# Designing a minibinder for Caffeine-induced death protein 2

The target is Caffeine-induced death protein 2 from Agaricomycetes.

Target sequence: MPSPPPLGSLAVQAPSLTPQLVYVSPTTCHNLSLFKDLLREYRRLDDTITMRLNRSNAQFRDRDRVGSNKKGNVQDLACEYIWKELVENWKRRTEIVDYCVNIVDQSMNEKRRVLEGQQGDARAQRKAQADLFAEEVKRNQVHNELSVERIIRKRSLDAFQSRCRYFTPPMNDVEARKWWDAAQSQEAP

Starting binder: MEFSEKEQKAIEEFYDLVDEFLESVSSGSGGGEFILPPALQPAAYLDSLFFQLVEELDEIEEEENQ

Computed backbone of the complex, before any changes:
Amino acid sequence: MPSPPPLGSLAVQAPSLTPQLVYVSPTTCHNLSLFKDLLREYRRLDDTITMRLNRSNAQFRDRDRVGSNKKGNVQDLACEYIWKELVENWKRRTEIVDYCVNIVDQSMNEKRRVLEGQQGDARAQRKAQADLFAEEVKRNQVHNELSVERIIRKRSLDAFQSRCRYFTPPMNDVEARKWWDAAQSQEAP
Amino acid sequence: MEFSEKEQKAIEEFYDLVDEFLESVSSGSGGGEFILPPALQPAAYLDSLFFQLVEELDEIEEEENQ
């Protein structure tokens, strides 16, 4: 009887990354609608948690397995890989937001230096002040997305826990536990 | 609630693929810029790997219960 093919046949095919890669640049950060649309797109992963866990559970119900204890173990596998992906996506979104925070902070500080060094006429000074004010408004909106991320992570963790009630991150995965604890308390990791 | 040795090996290979894939889609910043995959493509791939694992586990269990 030939041995079954090993799972490694799946390892032959990592999907090629799509040529339509998402590009984040200083221009992205300065265009608030583009920046927020980008974050909204990546935040959609969090919205898939319940559907993906339900689909995994339905797959097992259609395959009634003798010795039913293994059903619980397979559900734990689904919880674990979805948790790994969720943490990586949270890290990725935080990196995007932190990048844009740095960009808008630098831009605001530059406008502040221009105003403080202004020795021109009153028109030039009023323009510099208006430019600084507009930049401060943009900076505050970008910074607010850090708070939005904390709220979303808590909501996502709650949705995950409703389907993975007994799951906790492995004790030896210090980074995953940091994100878990931070999301539970709505804190930065 | 124990998986057999063959099942454990399949599960380990699955998690190796998951870890490798998540690492491979991590962005590299070039000059302070990000190049990222589309937001939901990784999820679809990981789900397909998981469903293939479930099929393999079913096959192994059937063989072992003959």
């Amino acid at each position: 009887m030939p041995s079954p093919p090993p799972l490694g046949s799946l390892a032959v095919q990592a999907p090629s990354l799509t040529p339509q890669l998402v590009y984040v640049s200083p221009t992205t950060c300065h265009n608030l609608s583009l920046f927020k649309d980008l974050l909204r797109e990546y935040r959609r992963l969090d919205d898939t948690i319940t559907m993906r866990l339900n689909r995994s559970n339905a797959q097992f119900r259609d395959r009634d397995r003798v010795g039913s204890n293994k059903k619980g173990n397979v559900q734990d596998l689904a919880c674990e890989y979805i948790w790994k992906e969720l943490v990586e996506n949270w890290k990725r979104r935080t990196e995007i937001v932190d990048y844009c925070v740095n960009i808008v902070d630098q831009s605001m500080n530059e406008k502040r230096r221009v105003l403080e060094g202004q020795q021109g006429d009153a028109r030039a000074q009023r323009k510099a002040q208006a430019d600084l004010f507009a930049e401060e408004v943009k900076r505050n909106q970008v910074h607010n997305e850090l708070s939005v991320e904390r709220i979303i992570r808590k909501r996502s963790l709650d949705a995950f826990q409703s389907r993975c009630r007994y799951f906790t991150p492995p004790m030896n995965d210090v980074e995953a536990r940091k994100w878990w604890d931070a999301a539970q308390s709505q804190e930065a990791p | 609630m124990e998986f057999s040795e063959k099942e454990q090996k399949a599960i380990e290979e699955f998690y190796d693929l998951v870890d490798e894939f998540l690492e491979s889609v991590s962005s590299g910043s070039g000059g302070g810029e990000f190049i990222l995959p589309p937001a939901l493509q990784p999820a679809a791939y990981l789900d397909s790997l998981f469903f293939q694992l479930v099929e393999e586990l079913d096959e192994i269990e059937e063989e072992e219960n003959q």

Every structure and binding outcome here is a computed prediction, and nothing has been measured.

## I35->L

What does I35->L do to binding?

Prediction: Improvement. On the binder's strand, I35 rests against target L21 and Y23, while leucine touches just Y23. The contacts don't explain the gain, though leucine's branching farther from the backbone may fit better. The replacement is carried forward.

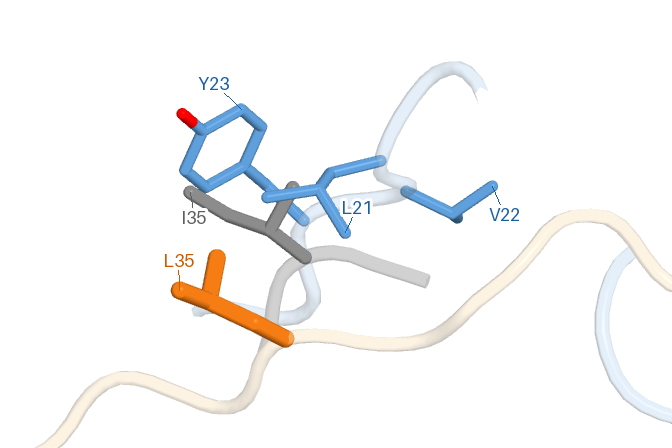
I35->L beside target L21, V22 and Y23, with the old side chain gray, the new one orange and the target's residues blue. Dashes in these pictures mark polar contacts in a single prediction; some don't hold up in repeat predictions, and the text doesn't count them.

## E55->F

Does E55->F enhance binding?

Prediction: No, it diminishes it. Neither residue keeps a steady target contact from this spot on the binder's second helix, so the cause is uncertain. In the starting design E55 pairs with target R63, hinting that negative charge is useful here.

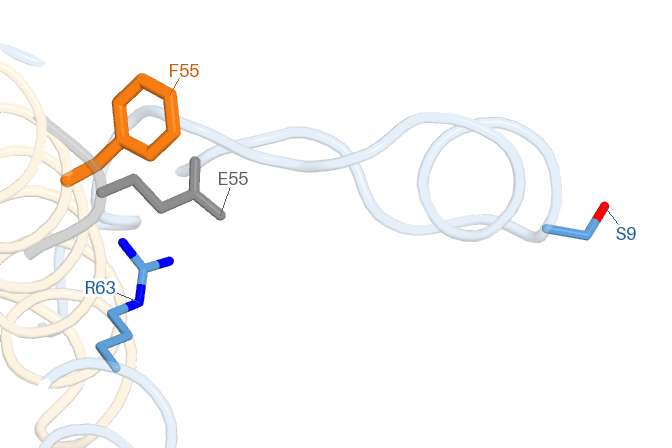
E55->F with target S9 and R63.

## V18->L

How would binding shift if the binder took on V18->L?

Prediction: It would likely weaken. Both side chains reach from the first helix to target Y81, but the variant loses binder P37's contact with target R92. The larger leucine may nudge the binder out of place.

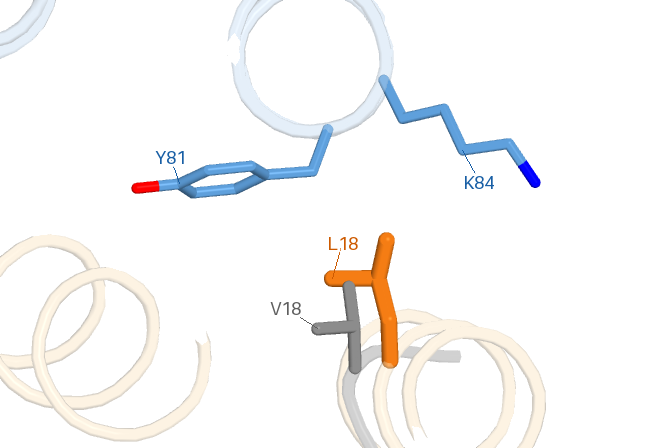
V18->L near target Y81 and K84.

## M1->S and Y15->F

How do M1->S and Y15->F together rate for binding?

Prediction: Beneficial, most likely. The binder's first residue has no stable contact either way. On the first helix, Y15 lies against target L77, E80 and Y81 and hydrogen-bonds to L77's backbone. Phenylalanine gives up that bond, keeps the packing and also meets K84.

The ring may matter more than the hydroxyl, but neither replacement is tested alone, so neither can take the credit. Both join the running best.

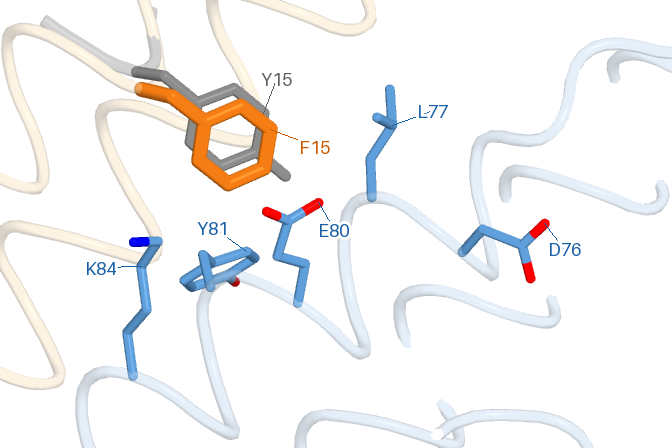
Y15->F among target D76, L77, E80, Y81 and K84.

## S26->N

Is the S26->N variant a tighter or looser binder than the running best?

Prediction: Neither; affinity is about level. Binder loop residue S26 hydrogen-bonds to target E88, and asparagine's amide reaches R92 as well, while binder Q41 leaves target P19. An added hydrogen bond may bring little when water competes for the same groups. S26 stays.

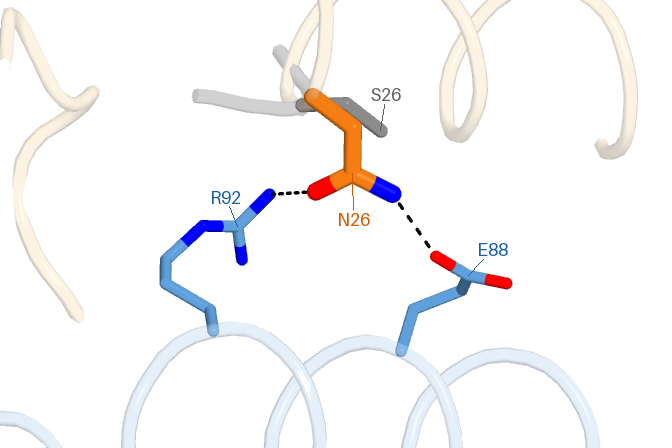
S26->N with target E88 and R92.

## F51->L

Suppose you are weighing an order for F51->L. Does it bind better or worse than the running best?

Prediction: Neither, it's about the same. From the second helix, F51 leans on target R55 and Q59, whereas leucine only grazes Q59. The ring's packing seems to contribute little, and the running best is unchanged.

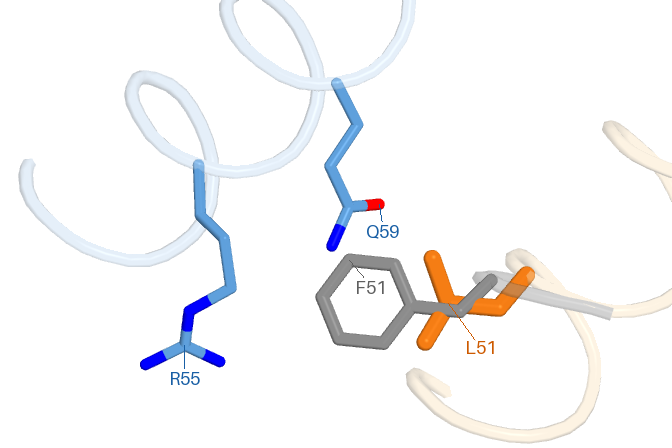
F51->L beside target R55 and Q59.

## K9->A

What verdict describes the effect of K9->A on binding?

Prediction: None. Neither residue at this first-helix position engages the target consistently, so the charge appears dispensable. Elsewhere, binder F21 meets target L17 and binder Q41 parts from target P19. K9 is retained.

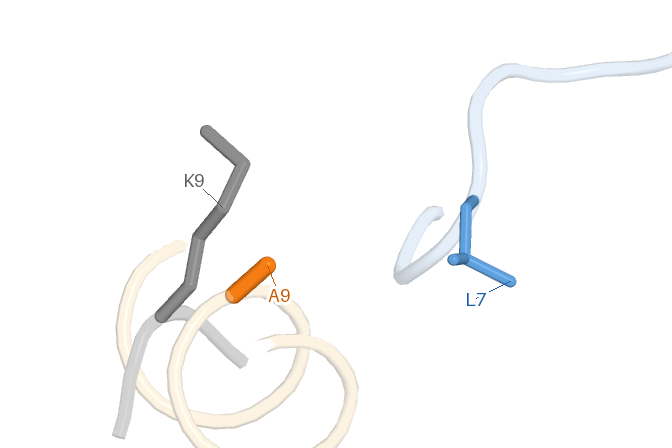
K9->A with target L7.

## G31->I

Is binding enhanced by G31->I?

Prediction: No, it is essentially unaltered. This binder loop position makes no lasting contact as glycine or as the stiffer isoleucine. Binder L36, P38 and A39 lose packing against target V24, Q20 and E41, respectively, at no evident cost. G31 remains.

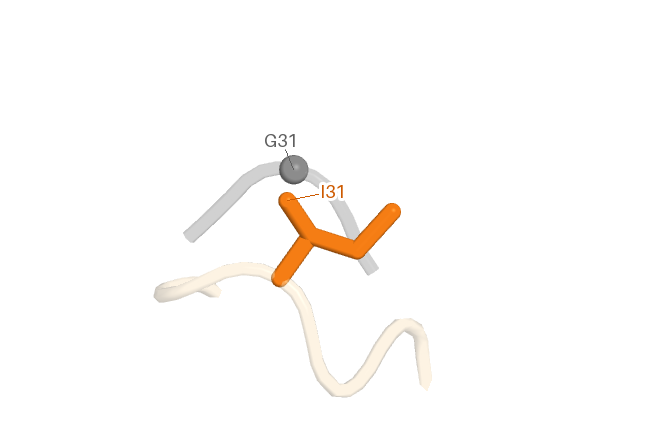
G31->I, with no target residue close enough to be drawn.

## S4->R

How would binding respond to S4->R?

Prediction: It would probably not shift. Near the binder's N-terminus, S4 just brushes target K70, and arginine puts a like charge beside that lysine. Binder F3 also loses target N73, and binder G32 its hydrogen bond to target Y99. A flexible terminus may soften the repulsion. The replacement is set aside.

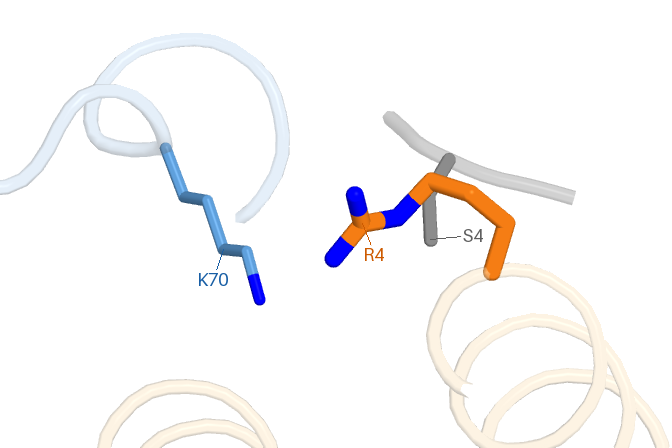
S4->R next to target K70.

## F3->I

How does F3->I rate as a change to binding?

Prediction: Neutral, most likely. In the binder's opening loop, F3 sits against target N73, which the smaller isoleucine scarcely reaches. Binder Q41 again loses target P19. The terminal ring looks like a minor contributor, and the running best stands.

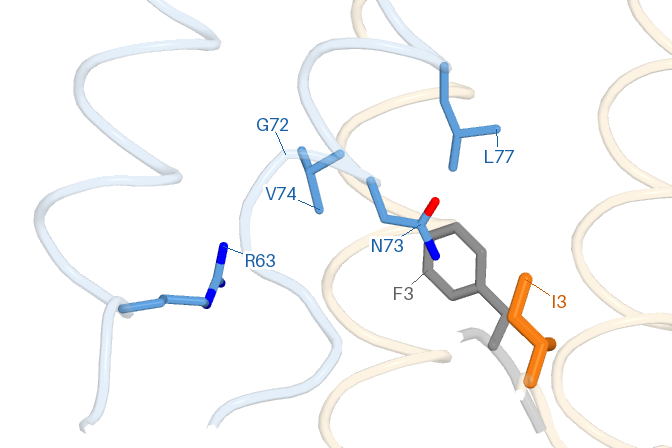
F3->I with target R63, G72, N73, V74 and L77.

## S26->N and G31->I

Does combining S26->N and G31->I give a tighter or looser binder than the running best?

Prediction: Neither; affinity roughly matches. The binder's pose moves. In its loop, N26 trades serine's bond to target E88 for a backbone hydrogen bond to R92, and I31 finds target Y99.

The strand pairing also slides: binder G32, F34 and L36 now bond to the backbones of target V24, V22 and Q20, respectively. The earlier F34 bond to V24, G32 bond to Y99 and L35 packing against Y23 disappear. The new arrangement seems to make up for the old, and the pair is not adopted.

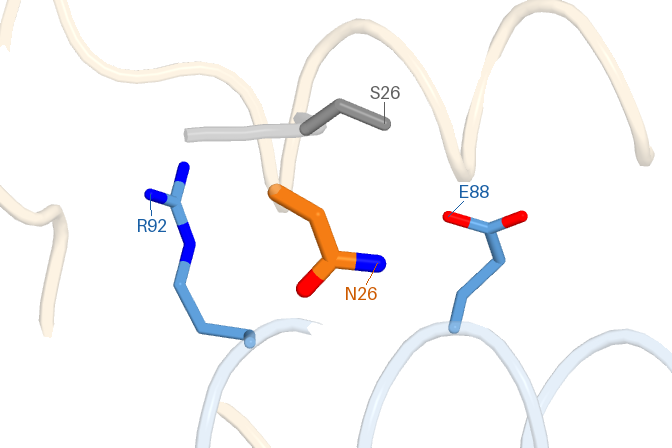
S26->N with target E88 and R92.

## E7->M and P38->A

If you ordered the variant with E7->M and P38->A, would it bind better or worse than the running best?

Prediction: Far worse; binding drops sharply. In the running best, first-helix E7 lightly touches target K70, and P38, in the loop after the strand, rests on target Q20. The variant cannot be placed reliably on the target, so its contacts are unknown. Losing proline's rigidity could loosen the loop, or losing glutamate could remove a useful attraction, but the two effects cannot be separated.

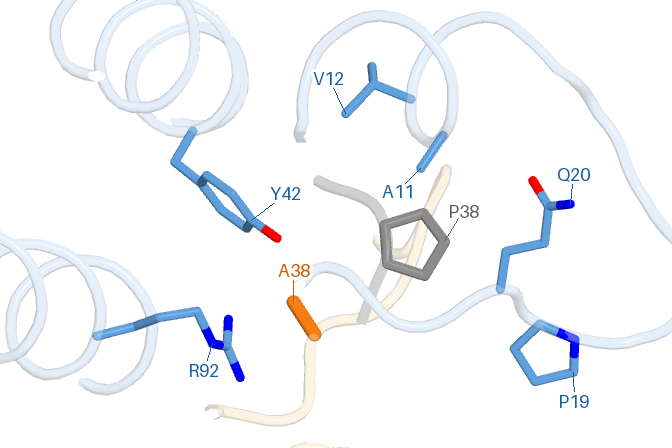
P38->A, with the variant laid onto the earlier design's pose, near target A11, V12, P19, Q20, Y42 and R92.

## F34->V and L35->I

What change in binding follows from F34->V with L35->I?

Prediction: None. On the binder's strand, F34 bonds to target V24's backbone and packs against V24, E95, I96 and Y99. Valine keeps only the V24 packing. Isoleucine at 35 exchanges leucine's hold on target L21 and Y23 for glancing contacts with Q20, L21 and Y42. Binder L36 and Q41 also lose packing.

The contacts don't explain why these losses are tolerated, especially as leucine is favored in the earlier comparison. F34 and L35 stay.

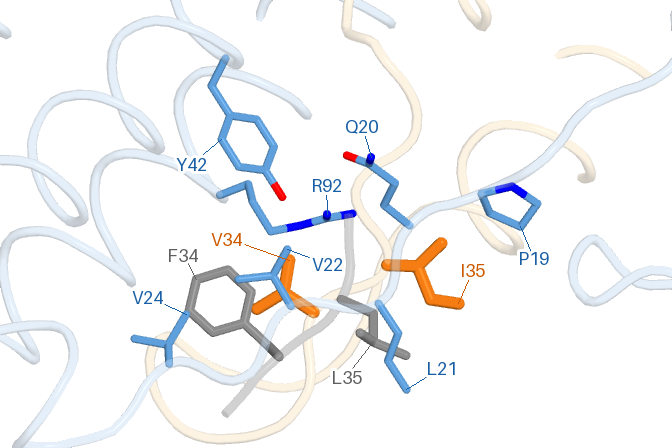
F34->V and L35->I, with the old binder laid onto the new pose, near target P19, Q20, L21, V22, V24, Y42 and R92.

## S26->N and F34->I

Do S26->N and F34->I together enhance binding?

Prediction: No, it is much the same. In the loop, N26 again adds target R92 to the E88 bond. On the strand, I34 preserves the backbone pairing and most of phenylalanine's packing, missing target I96. Binder L36 and P38 lose target V24 and Q20, respectively. An aliphatic side chain seems adequate at 34 in this combination, but neither replacement is kept.

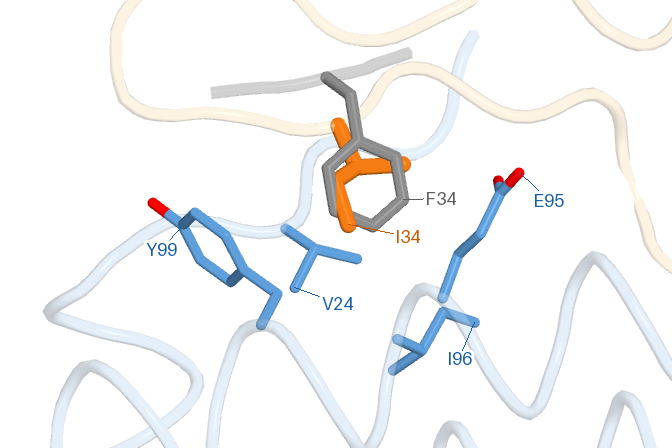
F34->I among target V24, E95, I96 and Y99.

## F51->W

Which way would binding move with F51->W?

Prediction: It would probably stay put. Tryptophan's broader ring on the second helix keeps target Q59 and exchanges R55 for S56 and F60, while binder Q41 loses target P19. Given the similar result for leucine, this site seems indifferent to size. F51 stays.

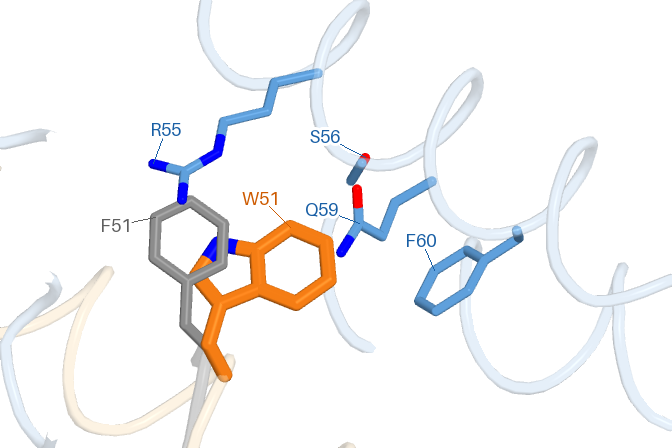
F51->W with target R55, S56, Q59 and F60.

## What the target wants

The best design overall carries M1->S, Y15->F and I35->L, and is predicted to bind better than the starting design, with a confidently modelled interface.

Final binder: SEFSEKEQKAIEEFFDLVDEFLESVSSGSGGGEFLLPPALQPAAYLDSLFFQLVEELDEIEEEENQ

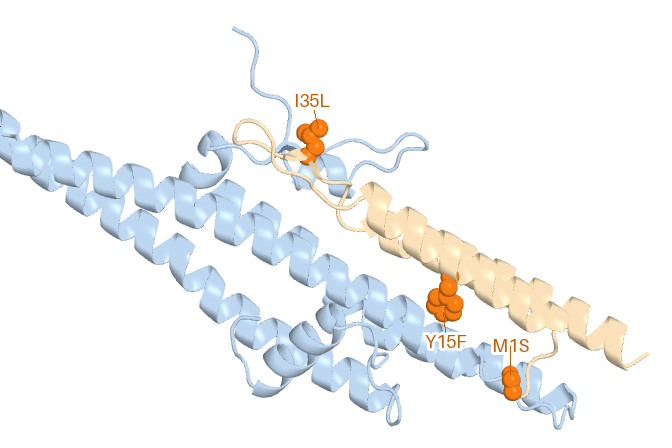
The whole final complex, with the target pale blue, the binder pale orange and side chains that differ from the start as orange spheres.

The predictions favor a binder strand whose F34 and L36 pair with the backbones of target V24 and V22, with hydrophobic side chains at 34 to 36 and, on its own evidence, leucine over isoleucine at 35. They also favor nonpolar helix faces: binder I11, F14, F15, V18, L46 and F50 cover the patch around target L77 and Y81. Acidic binder D19, D47 and D58 complement target K84, R52 and R63, respectively. Many of these positions go unvaried, so their roles rest on the modelled structure alone.

Binder positions 3, 4, 9, 26, 31 and 51 accept the replacements tried without predicted gain. The predictions argue against enlarging V18 to leucine, exchanging E55 for phenylalanine and, most strongly, combining E7->M with P38->A.